Interviewer: What surface does the binder cover on this target, a bacterial HEPN domain-containing protein?

The target sequence: MNRHERLKISQDYVNEAKELISFGVETHYIMNALYYSMFNAVLAVLDIDDFSGYTHDKIFEVFDEKLVKKKKFPEELFDSLKFARTFRHKCDDDSSCELVPEPTLDEVQSLYPKVIDFLSVSVQLSQ

The starting binder, a 65-residue minibinder: MTKRERKAKLEREVDEADAELQRLIAEADPGSKADKRAIFNQKAALAVARFKLKPFLHDNPELRN

Designer: A largely helical face, rich in aromatic side chains. The binder's second helix runs from the target's Phe23, past Tyr29 and Tyr13, to Tyr36. Every structure here is computed and every effect comes from comparing predicted interfaces, so nothing is measured. The starting binder is our initial reference.

Interviewer: Would His58→Tyr in the binder be a gain or a loss for binding?

Designer: Neither one, as predicted, so the reference stays. His58 packs against the target's Tyr36, Phe39 and Phe51 and hydrogen-bonds to Asn40. Tyrosine instead meets Ile9 and Tyr13 and hydrogen-bonds to Asp12. One set of contacts seems to offset the other.

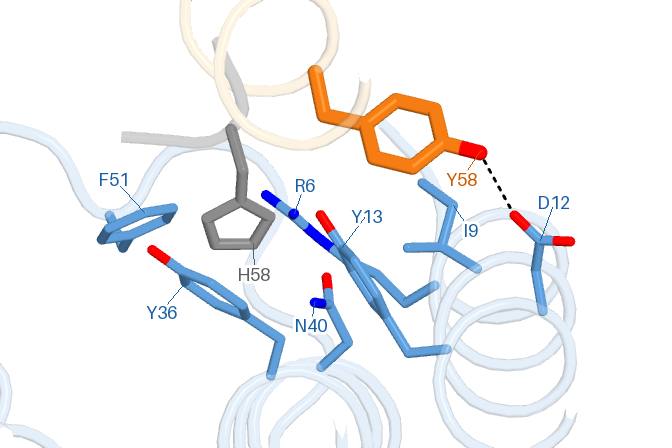
His58→Tyr near the target's Ile9, Asp12, Tyr13 and Asn40, with the old side chain gray, the new one orange and target residues blue. Only one of the repeated predictions is pictured each time, with dashes for its possible hydrogen bonds; the discussion ignores those that don't recur across predictions.

Interviewer: Can you tell me whether Lys52→Leu with Lys54→Leu improves or worsens binding?

Designer: It worsens predicted binding greatly, leaving no reliable placement. The lysines lie against the target's Tyr29 and Tyr13, respectively. Leucine lacks their reach and charge, but either mutation could be responsible.

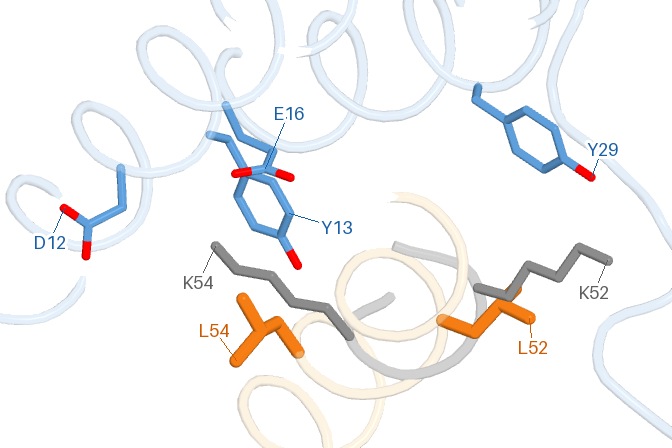
Lys52→Leu and Lys54→Leu with the target's Tyr13, Glu16 and Tyr29.

Interviewer: If the variant with Lys43→Met and Lys54→Arg were made, would it lose grip?

Designer: Yes, its predicted grip loosens, and its position becomes uncertain. Lys43 rests on the target's Phe23, and Lys54 on Tyr13. Methionine keeps a long chain and arginine keeps the charge, so the old contacts don't readily explain the loss.

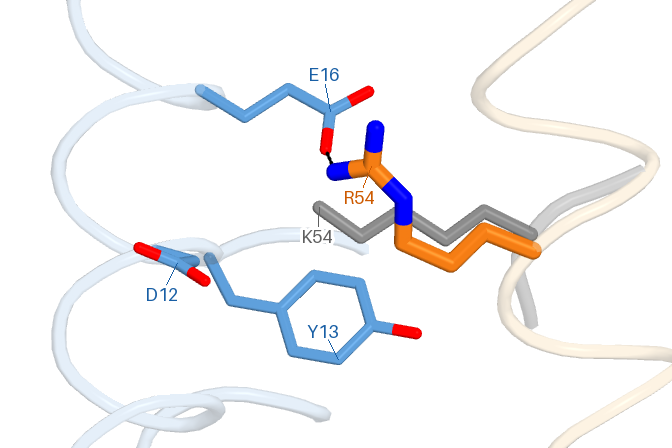
Lys54→Arg beside the target's Asp12, Tyr13 and Glu16.

Interviewer: Would Phe40→Leu likely compromise the binder's hold?

Designer: Yes, severely, in the prediction. The binder's Phe40 sits against the target's Phe23, and with leucine no dependable arrangement emerges. A smaller hydrophobic side chain may be unable to replace that contact between rings.

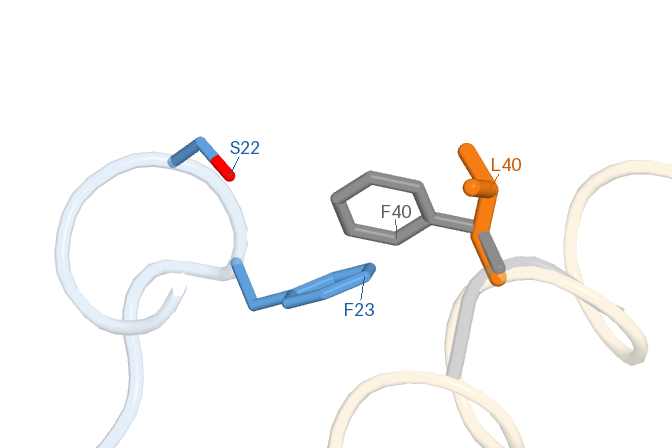
Phe40→Leu, overlaid on the earlier pose, by the target's Ser22 and Phe23.

Interviewer: Is Phe40→Ile a gain or a loss?

Designer: A large predicted loss, again without a convincing pose. Two aliphatic replacements now fare alike, which suggests that the target's Phe23 favors a broad, flat aromatic partner here.

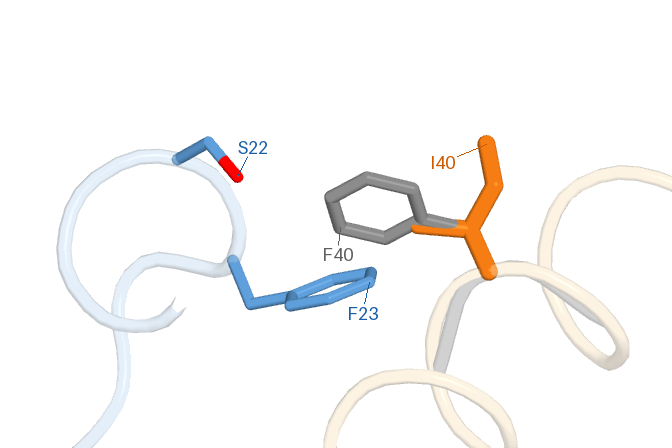
Phe40→Ile, superimposed on the earlier pose, near the target's Ser22 and Phe23.

Interviewer: Does Ala44→Leu with Pro61→Asp improve or worsen binding?

Designer: It worsens modelled binding sharply, and the docking becomes unreliable. Ala44 nestles against the target's Phe23, where leucine may be too bulky. Pro61, in a binder loop, only grazes the target's Ser52, but replacing it could change that loop's shape.

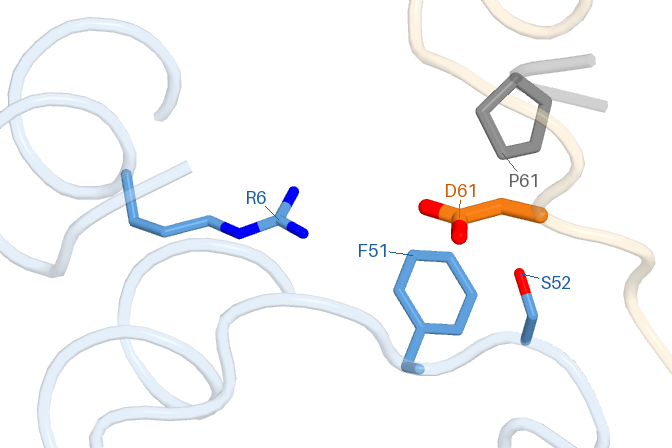
Pro61→Asp, set on the earlier pose, with the target's Arg6, Phe51 and Ser52.

Interviewer: Would a Phe51→Lys binder lose grip?

Designer: Yes, its computed grip loosens drastically, with no settled pose. The binder's Phe51 fits among the target's Tyr13, Glu16, Leu20, Tyr29, Asn32 and Ala33. Lysine would remove the ring and put a charge into a largely hydrophobic pocket, which is probably costly.

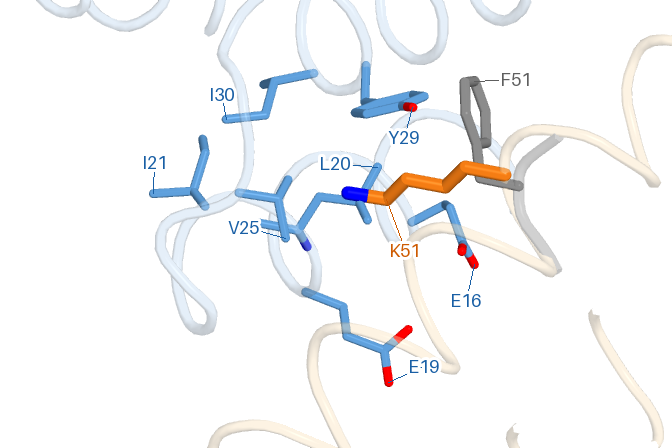
Phe51→Lys, placed on the earlier pose, near the target's Glu16, Leu20 and Tyr29.

Interviewer: Is Lys52→Trp likely to compromise the hold?

Designer: Yes, the predicted hold is far weaker, and the binder finds no clear position. Lysine's slender, flexible chain lies along the target's Tyr29. A rigid, uncharged tryptophan apparently cannot substitute, even beside an aromatic partner.

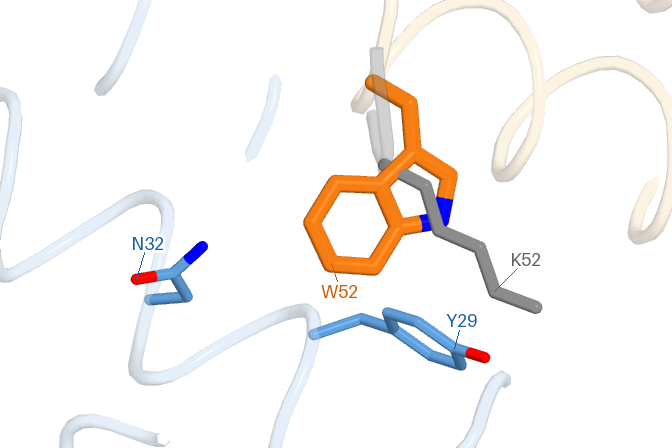
Lys52→Trp next to the target's Tyr29 and Asn32.

Interviewer: Would Asp59→Phe be a gain or a loss?

Designer: A predicted gain, and this design becomes the reference. Asp59 hydrogen-bonds to the target's Tyr36 and His56 and forms a salt bridge with Arg88. Phenylalanine gives up those bonds and packs against the target's Tyr36, Phe51 and His56. The binder's Phe51 also reaches Tyr36 and Pro55 reaches Tyr13, while His58 leaves Tyr36. The added packing plausibly outweighs the lost polar bonds.

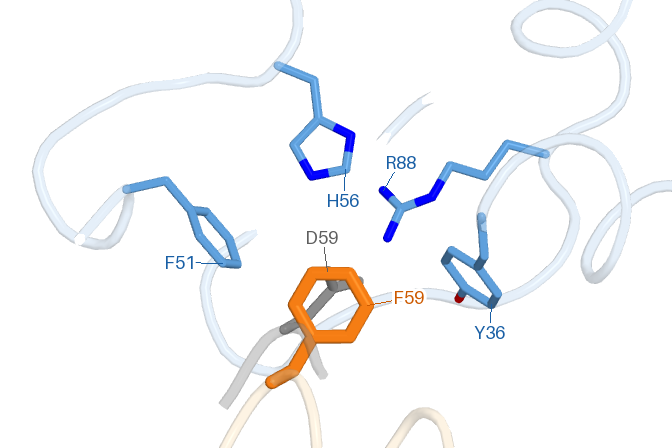
Asp59→Phe among the target's Tyr36, Phe51, His56 and Arg88.

Interviewer: Can you tell me whether Ala47→Tyr with Phe59→Ala improves or worsens binding?

Designer: It worsens it considerably in the prediction, leaving no trustworthy pose. Tyrosine may crowd the target's Phe23, which Ala47 touches, while alanine at 59 offers neither a ring nor aspartate's polar bonds. Either could hurt.

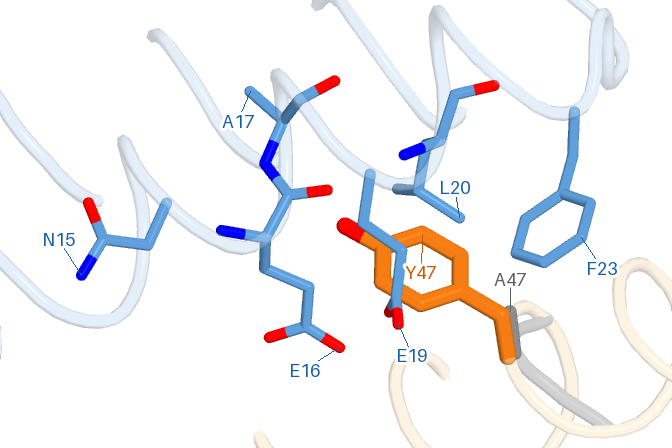
Ala47→Tyr, overlaid on the earlier pose, near the target's Glu19, Leu20 and Phe23.

Interviewer: If the binder carried Phe51→Leu, would it lose grip?

Designer: Yes, its modelled grip loosens. Leucine still touches the target's Tyr13, Tyr29 and Ala33, but loses Glu16, Leu20, Asn32 and Tyr36. It preserves a defined pose, unlike lysine, yet seems too small to fill the pocket.

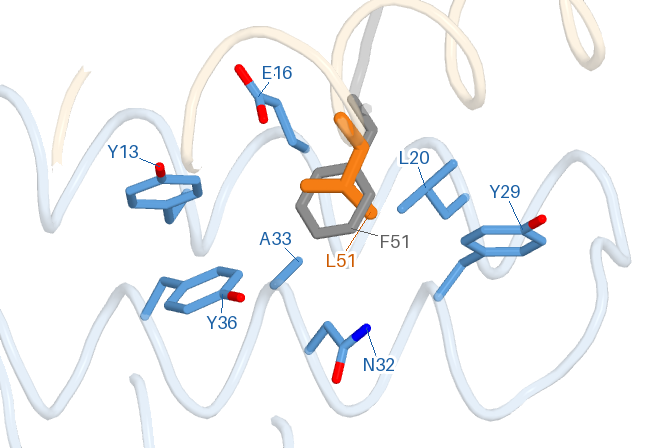
Phe51→Leu amid the target's Tyr13, Leu20, Tyr29, Ala33 and Tyr36.

Interviewer: Would Pro55→Val with Leu63→Glu likely compromise the hold?

Designer: Unlikely; the predicted hold tightens, making this the reference, with Phe59 retained. Pro55 touches the target's Tyr13 and Tyr36, valine only Tyr36, and the binder's Phe51 loses Tyr36. Loop position 63 makes no lasting target contact either way. So contacts don't explain the gain. Valine might regularize the helix, or glutamate might suit the loop, but the two aren't separated.

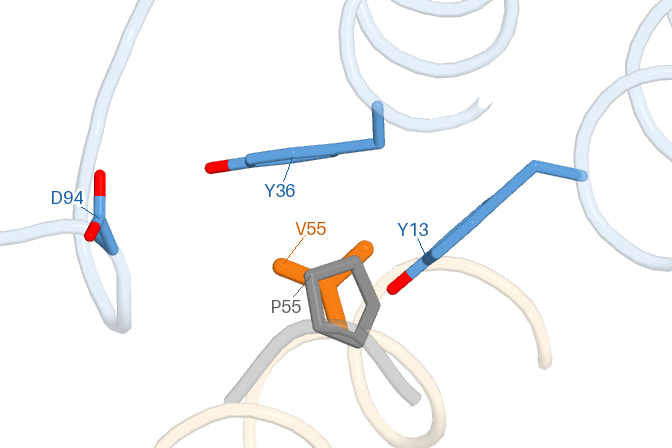
Pro55→Val with the target's Tyr13, Tyr36 and Asp94.

Interviewer: Is Arg6→Ile with Ala47→Ser a gain or a loss?

Designer: A heavy predicted loss, with the placement left in doubt. Arg6, on the binder's first helix, forms a salt bridge with the target's Asp93 in this reference, which isoleucine cannot do. Serine also puts a polar group against the target's Phe23. Both are plausible causes.

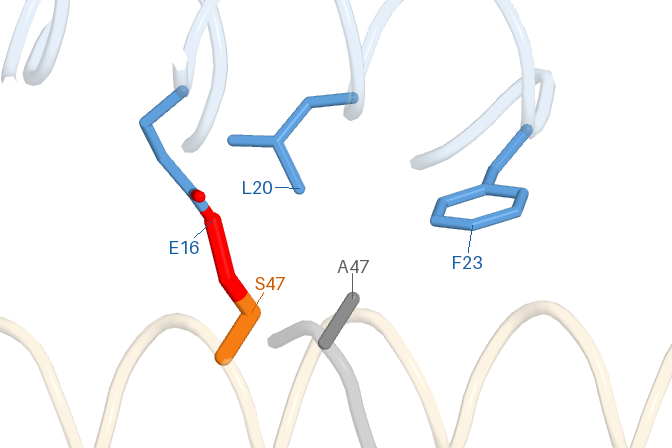
Ala47→Ser beside the target's Glu16, Leu20 and Phe23.

Interviewer: Does Phe51→Leu together with His58→Thr improve or worsen binding?

Designer: It worsens computed binding. Leucine again loses the target's Glu16, Leu20 and Asn32. In this reference His58 packs against Ile9 and Tyr13 and hydrogen-bonds to Tyr13 and Asn40; the shorter threonine keeps only the bond to Tyr13. Leucine alone is already unfavorable, so threonine's share is unclear.

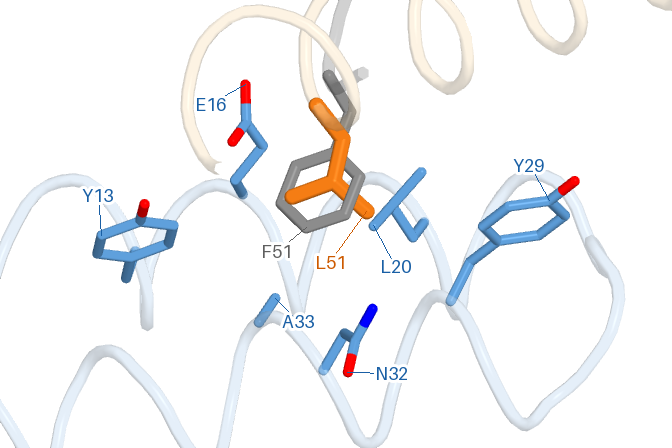
Phe51→Leu with the target's Tyr13, Glu16, Leu20, Tyr29 and Asn32.

Interviewer: Would a variant with Ala44→Val and Lys52→Tyr lose grip?

Designer: Yes, its expected grip is much looser, and no credible pose remains. Valine adds bulk against the target's Phe23, and tyrosine replaces a lysine that here both packs on and hydrogen-bonds to the target's Tyr29. This echoes the earlier losses at both positions without singling out either.

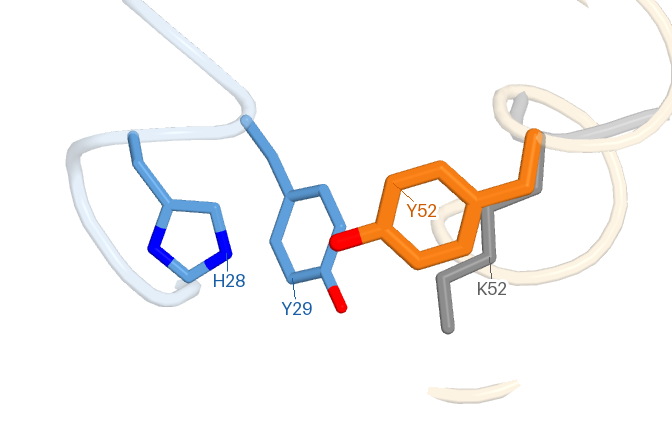
Lys52→Tyr, superimposed on the earlier pose, by the target's His28 and Tyr29.

Interviewer: Would Asp15→Ala with Phe59→Asp likely compromise the hold?

Designer: Unlikely; the hold is predicted to tighten, and this becomes the reference. Aspartate gives up phenylalanine's contact with the target's Phe51 but restores the hydrogen bonds to Tyr36 and His56 and the salt bridge with Arg88. His58 returns to the target's Tyr36 and Phe51, dropping its bond to Tyr13. Position 15 has no persistent target contact, though alanine may stabilize the first helix. Since phenylalanine beats aspartate in the starting binder, either the preference depends on context or Ala15 supplies the gain.

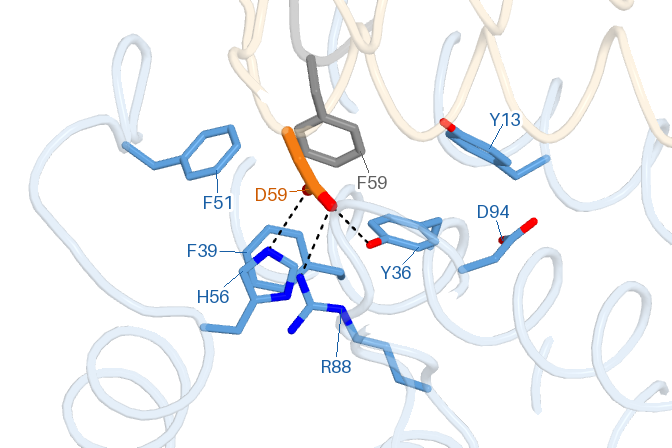
Phe59→Asp near the target's Tyr36, Phe51, His56 and Arg88.

Interviewer: Which design comes out best overall?

Designer: That one, carrying Asp15→Ala, Pro55→Val and Leu63→Glu relative to the start. Its predicted binding is far better, and its interface is modelled with confidence.

Its sequence: MTKRERKAKLEREVAEADAELQRLIAEADPGSKADKRAIFNQKAALAVARFKLKVFLHDNPEERN

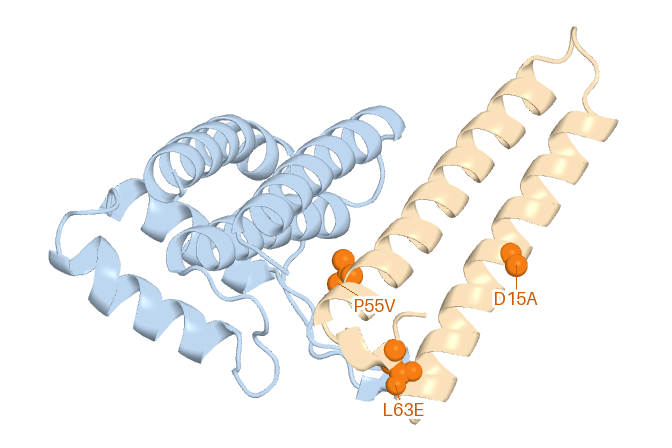
The final complex, with the target pale blue, the binder pale orange and side chains that differ from the start as orange spheres.

Interviewer: What does this target want from a binder?

Designer: The predictions favor phenylalanine at binder position 40, against the target's Phe23, and at 51, in the pocket between Tyr13 and Tyr29. The best design also surrounds Phe23 with Lys43 and small alanines at 44 and 47, and sets Val48 against the target's Val25 and Tyr29. Its Lys52 lies along Tyr29, while Lys54 meets Tyr13 and pairs with Glu16.

Around the target's Tyr36 there is more freedom: the best design has valine at 55, histidine and tyrosine fare alike at 58, and 59 accepts either aspartate's polar bonds or phenylalanine's packing. The predictions argue against aliphatic replacements for either key phenylalanine, lysine at 51 and tryptophan at 52. Less certainly, because those mutations come in pairs, they also discourage replacing Ala44, Ala47 or Lys54.